Interviewer: A single phenylalanine sits among the aliphatic side chains of this site. What protein does it belong to?

Designer: A transcription factor CBF/NF-Y/archaeal histone domain-containing protein, or possibly one domain of it. All structures and binding outcomes here are computed predictions, with no assay behind them.

Interviewer: The target reads: MDLPLASAEKILKKSNMRISNDAVKEFAILLEEITADIASEATAIAKSEHRKTVNVSDILEARRKIE

Our 94-residue starting minibinder reads: MSEEERAEEIKEKMRRLKRNMERMSMDEVIREVEELIRELLSLPSVTEEEFRSIRRLFGGLLLVALDKGASDKEIGKLAALQGEALAELRKKIS

Folding the sequences together gives this model.
């Protein structure tokens, strides 16, 4: 996925460390997984409250549950 | 201690670090992550399930670091440490 890879590279540049290509890929996969987990959990929270709309509060609660 | 029990022990240390991070400096957090990575890489192998669980725990640590206000440089260092660890750990999937 192009978006997580670009985000991973931007974040990794801040380290000033030499980063292997495999490490960039693994961190991009980690970011993709976090994003997917937050989205999935936020949807489940909205559904548990009988709503079709995901609110910002659902995203914040989902983030805390994943932490 | 079996390999599976040792992997689970390391994961529990990661969960404990996540719970304690609010009372720690980011320098302390990074040192603990470096030590945890050394322990993880000492494992001769991991299962796919264990690998995915470790990746999720790294994700959680990153999220807590963001919540406590870690700088861009600190986040970048954590990201680099985690990416290199996962690249090496992937080679050990049995």
């Amino acid at each position: 996925m192009d978006l997580p890879l670009a985000s991973a590279e931007k974040i990794l540049k801040k380290s000033n460390m030499r980063i292997s290509n495999d490490a960039v890929k693994e961190f991009a996969i980690l970011l993709e997984e976090i994003t997917a987990d937050i989205a999935s959990e936020a949807t489940a929270i909205a559904k548990s409250e009988h709503r079709k709309t995901v609110n910002v509060s659902d995203i914040l609660e989902a983030r805390r549950k994943i932490e | 201690m079996s390999e599976e029990e040792r992997a689970e022990e390391i994961k529990e240390k990661m969960r404990r670090l996540k719970r304690n991070m609010e009372r720690m400096s980011m320098d302390e957090v990074i040192r603990e992550v470096e030590e945890l990575i050394r322990e993880l890489l000492s494992l001769p192998s991991v299962t796919e399930e264990e690998f995915r669980s470790i990746r999720r725990l790294f994700g959680g640590l990153l999220l807590v670091a963001l919540d406590k206000g870690a700088s861009d440089k600190e986040i970048g260092k954590l990201a680099a440490l985690q990416g290199e660890a996962l690249a090496e750990l992937r080679k050990k999937i049995s």

Swaps name binder residues, and the partners they touch are the target's. Take R55A+L63E. R55 lies against I29 and L30 and forms a salt bridge with E33, while L63 touches I34, I66 and E67. Does predicted binding improve or worsen?

Designer: It worsens sharply, leaving no reliable pose. Removing a salt bridge while putting charge against hydrophobic residues is probably too much.

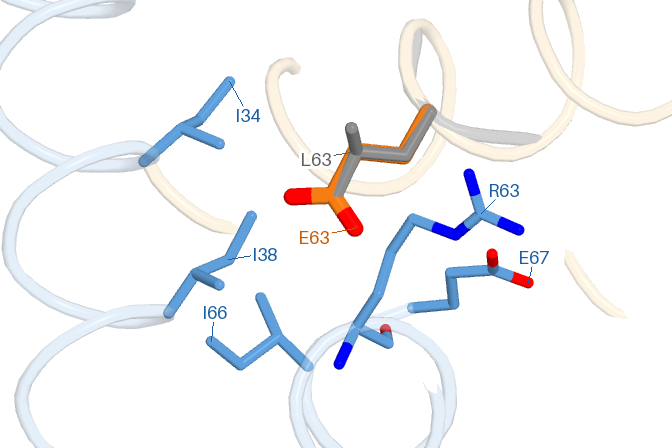
L63E, overlaid on the earlier pose near target I34, I66 and E67, with the old side chain gray, the new one orange and target residues blue. These views use one predicted model apiece and draw its polar contacts as dashes; some don't hold up in repeat predictions, and the text doesn't count them.

Interviewer: In K77G+R90E, K77 grazes S15 and M17, and R90 pairs with E26. What is the expected outcome?

Designer: Much weaker predicted binding, with no dependable placement. Glutamate may repel target E26, and glycine may loosen the binder's fourth helix.

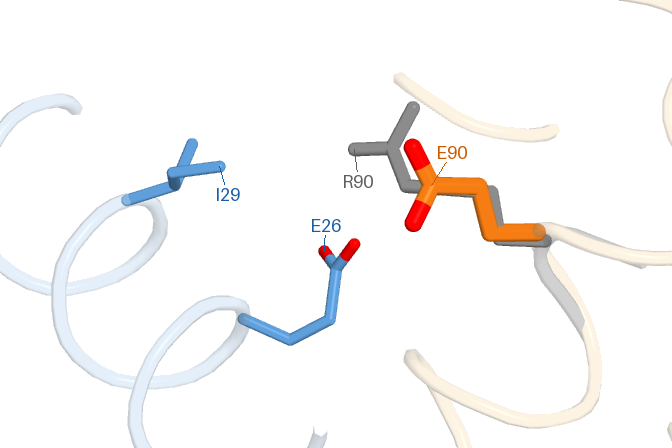
R90E beside target E26 and I29.

Interviewer: E22R+F51H+L66E changes two residues without steady contacts, plus F51, which brushes E26. Gain, loss or neutral?

Designer: A predicted gain, making this the current lead. Binder R22 pairs with target E67, despite nearby target R64, and binder E66 pairs with target R63. H51 still only brushes E26. The new charge pairs plausibly help, though neither is tested alone.

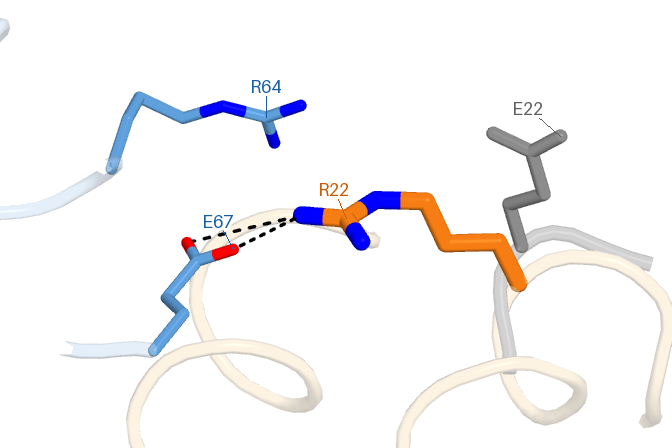
E22R near target R64 and E67.

Interviewer: Judge K18R+V46I+L63E. K18 hydrogen-bonds to the backbone of E67, V46 has no steady partner, and L63 now touches I34, R63, I66 and E67. Does predicted binding drop?

Designer: Yes, steeply. Binder R18 keeps its backbone bond and I46 stays uninvolved, but E63 retains only target I34. Charge in that hydrophobic patch is the likeliest cause.

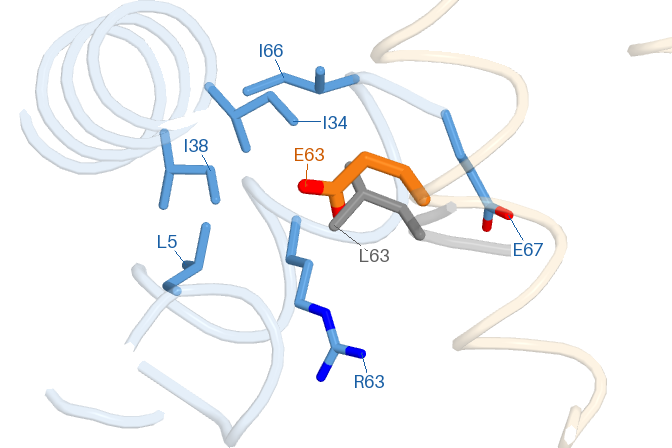
L63E among target I34, I38, R63, I66 and E67.

Interviewer: R56F+L63F replaces that same leucine and an arginine bridging E33 and D37. Does the binder hold on any differently?

Designer: Yes, its predicted hold is far weaker. F56 touches target I66 but forfeits both salt bridges. F63 reaches I34, I38 and R63, so added hydrophobic bulk apparently cannot compensate.

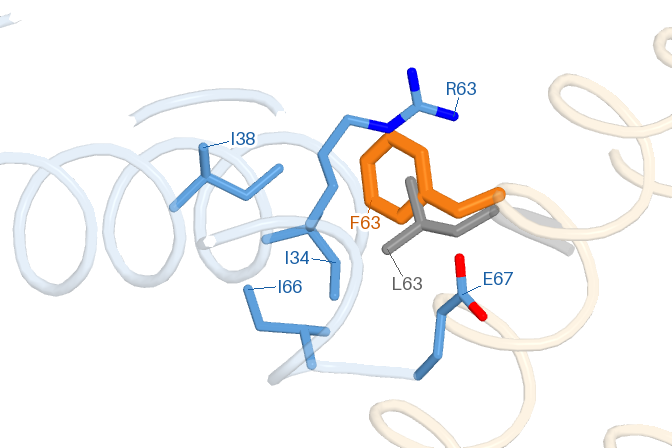
L63F near target I34, I38 and R63.

Interviewer: With R22D+V64A+E66I, R22 and V64 both contact target E67, and E66 pairs with target R63. Better or worse?

Designer: Much worse, as modelled. Binder D22 and A64 have no steady partners, and I66 scarcely reaches target R63. Binder D67 picks up that arginine, but L63 loses contacts too. This end of the interface seems to come loose.

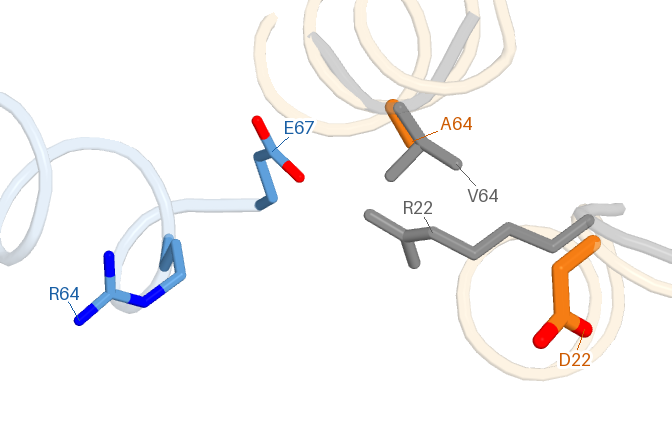
R22D and V64A near target R64 and E67.

Interviewer: What do you expect from V64P+A79V? V64 rests on E67, and A79 on F27.

Designer: Predicted binding is greatly diminished, and no trustworthy pose emerges. Proline may disrupt the binder's third helix, or valine may crowd the target's phenylalanine.

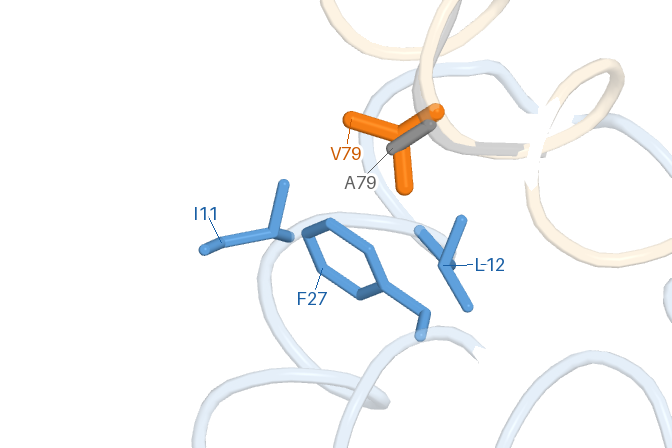
A79V beside target I11, L12 and F27.

Interviewer: How would you label K18L+R55F? K18 bonds to the E67 backbone, and R55 touches I29, L30 and E33.

Designer: A large predicted loss, without a convincing pose. Neither new side chain can hydrogen-bond or pair with an acid, which may explain it.

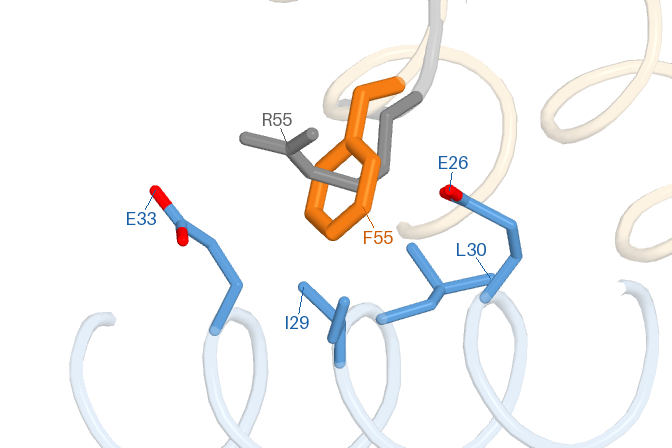
R55F near target I29, L30 and E33.

Interviewer: R56K+L63I alters the arginine facing E33 and D37 and the leucine touching I34, R63, I66 and E67. Does binding drop?

Designer: No, it is predicted to hold steady, and the current lead stays. K56 preserves both salt bridges, while I63 lies only against target E67. Keeping the charge at one position and aliphatic character at the other appears sufficient.

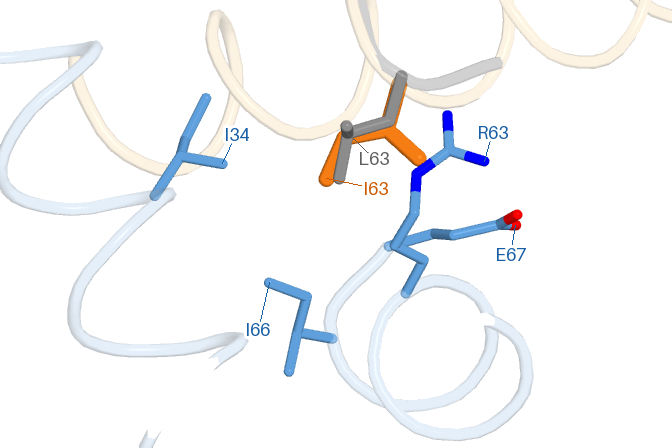
L63I near target I34, R63, I66 and E67.

Interviewer: In G83F+L86M+R90E, G83 skims A23, E26 and F27, and the other two contact E26. Any change in hold?

Designer: Yes, a far weaker computed hold, with no settled pose. The ring may not fit where glycine sat, and E90 again puts acid against acid.

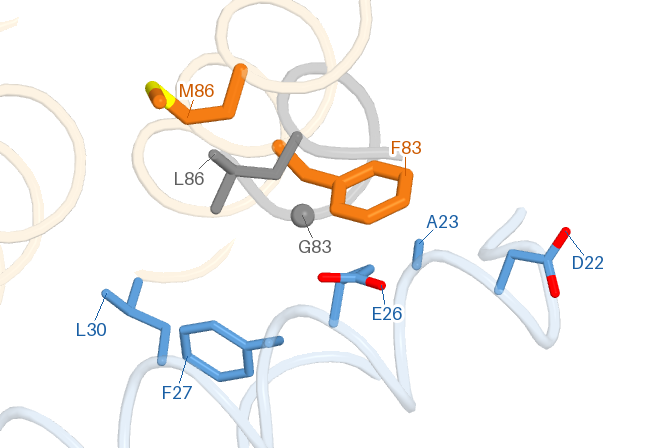
G83F and L86M near target A23, E26 and F27.

Interviewer: Does L62W+D72V improve or worsen things? L62 meets F27, and D72 forms a salt bridge with K14.

Designer: Neither; the prediction looks neutral, so it isn't kept. W62 spreads across target I11, F27 and L31, while V72 touches K14 without the charge pair. The effects may cancel, or both may be small.

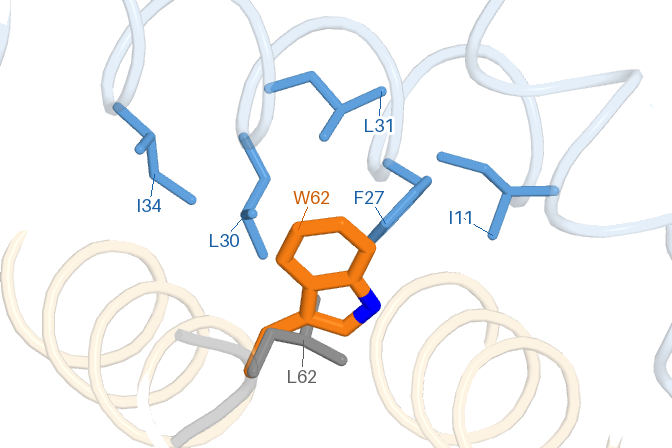
L62W among target I11, F27 and L31.

Interviewer: Consider E66Q+D67S. E66 pairs with target R63, and D67 pairs with R64 but sits near the like-charged E67. What is the expected outcome?

Designer: Binding is predicted to improve, and this becomes the current lead. Q66 hydrogen-bonds to target R63, S67 lightly touches R63 and E67, and binder L63 gains I38. Relieving repulsion between the acids may outweigh losing two salt bridges.

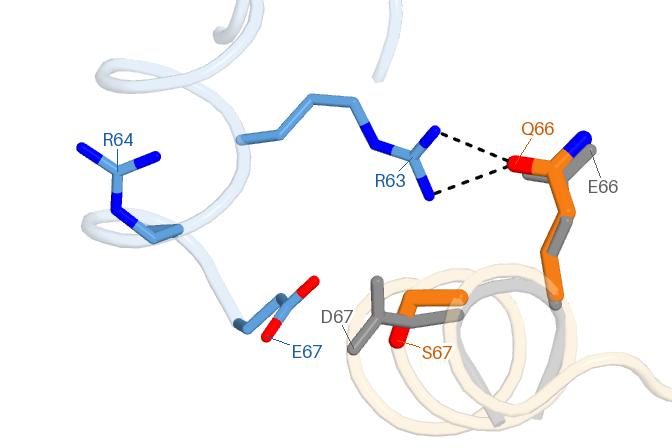
E66Q and D67S facing target R63, R64 and E67.

Interviewer: S67Q+L86R changes that lightly engaged serine and the leucine against E26. Gain, loss or neutral?

Designer: A heavy predicted loss, with no credible pose. Arginine might seem suited to target E26, but both replacements are longer and may crowd the interface.

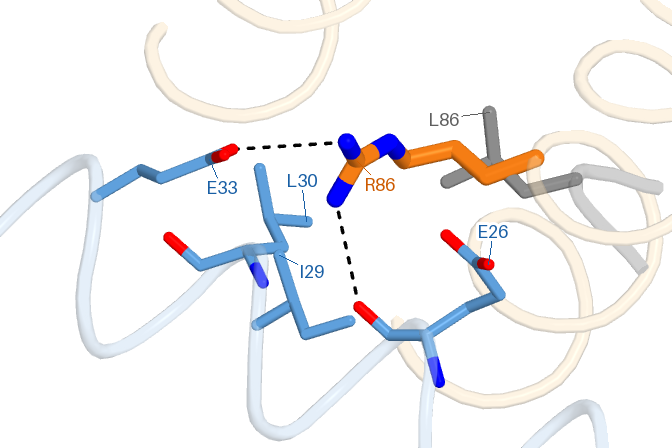
L86R near target E26, I29, L30 and E33.

Interviewer: Judge R56N+G59I. R56 bridges E33 and D37, and G59 just reaches L30 and I34. Does binding fall?

Designer: Yes, it is predicted to fall a long way. N56 only grazes target E33. I59 sits against L30 and I34, but binder L63 loses I34 and I38. Both the missing charge and isoleucine acting as a wedge could contribute.

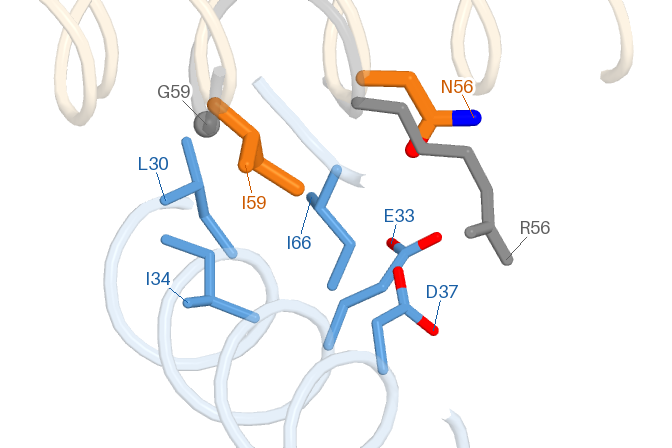
R56N and G59I near target L30, E33, I34 and D37.

Interviewer: For K18A+D72Y+G83A, K18 touches E67, D72 pairs with K14, and G83 skims A23, E26 and F27. Does the hold differ?

Designer: Not really; it is predicted to match the current lead, which stays. A18 loses contact and Y72 hardly meets K14, while A83 settles against target L12 and A23. That suggests the lysine and aspartate are dispensable, and a methyl group fits at 83.

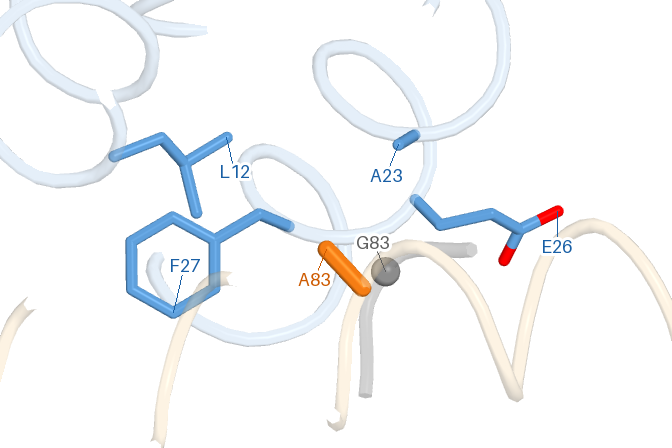
G83A near target L12, A23, E26 and F27.

Interviewer: G59A+G60S replaces two glycines that brush I34, with G59 also near L30. Better or worse?

Designer: Neither, as modelled, so the glycines remain. A59 contacts target L30 and I34, and S60 grazes I66 and E67. Small additions seem to fit without adding much.

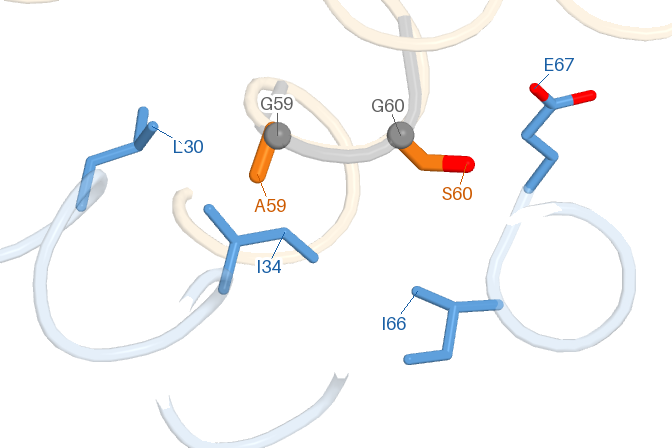
G59A and G60S near target L30, I34, I66 and E67.

Interviewer: What about G60I+E84S? G60 brushes I34, while E84 hydrogen-bonds to S20 and touches A23.

Designer: Predicted binding improves, and this design takes over as the current lead. I60 rests on target E67, and binder S67 now hydrogen-bonds to R63 and E67. S84 gives up the S20 bonds, and R56 keeps only D37. A snugger fit around target E67 may be responsible, but neither swap is isolated.

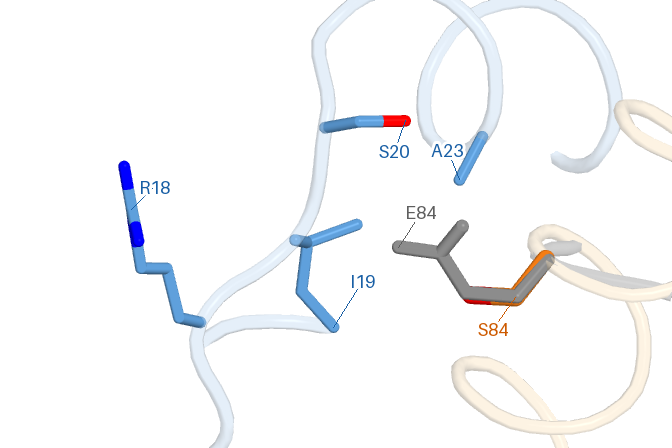
E84S beside target I19, S20 and A23.

Interviewer: Label R56N+L63N+A80Y. R56 pairs with D37, L63 lies against I34 and I38, and A80 skims L12, S15, M17 and I19.

Designer: A large predicted loss. N56 barely reaches target D37, N63 trades hydrophobic packing for hydrogen bonds to R63, and Y80 touches M17 and I19. The new contacts apparently cannot replace the charge pair and the leucine's packing.

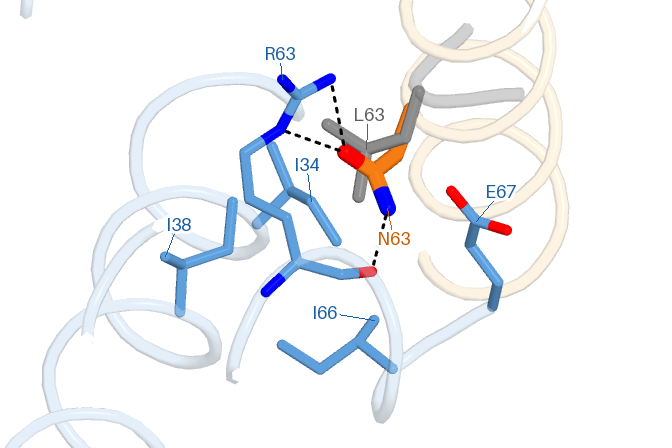
L63N near target I34, I38 and R63.

Interviewer: In Q82N+L86G, Q82 grazes F27 and L30, and L86 rests on E26. Does binding drop?

Designer: Yes, it is predicted to drop, though less drastically. N82 has no steady partner and G86 scarcely touches target E26. Binder R90 also stops packing there, although R55 gains a salt bridge to it. Lost packing, or glycine loosening the helix, could explain this.

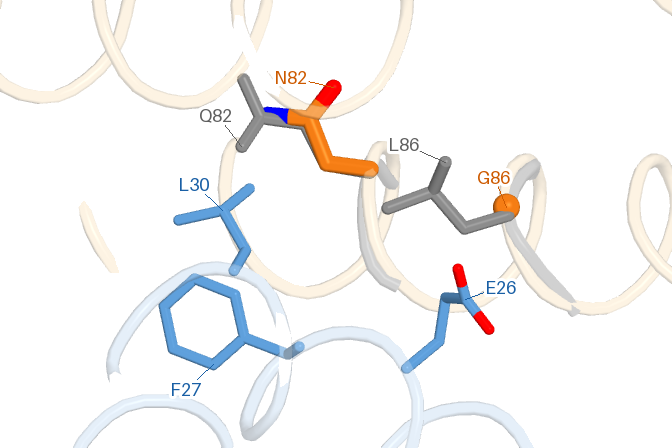
Q82N and L86G near target E26, F27 and L30.

Interviewer: Which design is best overall?

Designer: The one accumulating E22R+F51H+L66E, then E66Q+D67S, then G60I+E84S. It is predicted to bind far better than the start, with a confidently modelled interface.

Its sequence is: MSEEERAEEIKEKMRRLKRNMRRMSMDEVIREVEELIRELLSLPSVTEEEHRSIRRLFGILLLVAQSKGASDKEIGKLAALQGSALAELRKKIS

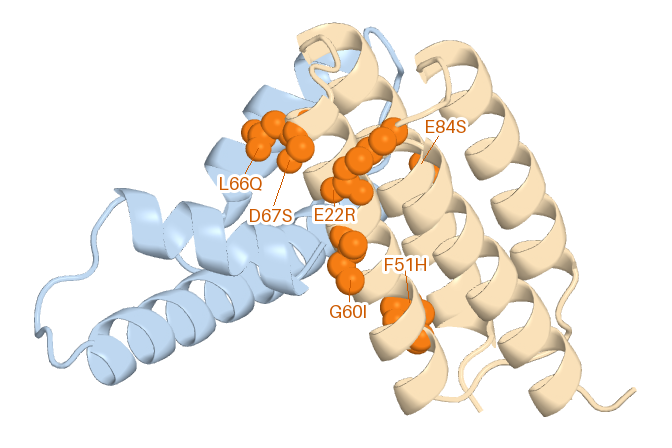
The final complex, with the target pale blue, the binder pale orange and side chains that differ from the start as orange spheres.

Interviewer: So what does this target want from a binder?

Designer: The predictions favor hydrophobic packing flanked by positive charges, though every design changes several residues, so individual roles are inferred. Binder position 63 suits an aliphatic side chain near target I34 and I38, while L62 and A79 cover F27. Binder R55, R56 and R90 meet target E33, D37 and E26, with lysine tolerated at 56 and L86 also resting on E26. Around target R63 and E67, the favored set is binder R22, hydrophobic I60 and V64, and neutral, polar Q66 and S67.

The predictions argue against polar or aromatic residues at binder 63, removing the positive charge at 55 or 56, an acid at 90, helix-breaking residues at 64 or 86, and anything much larger than alanine at 59 or 83.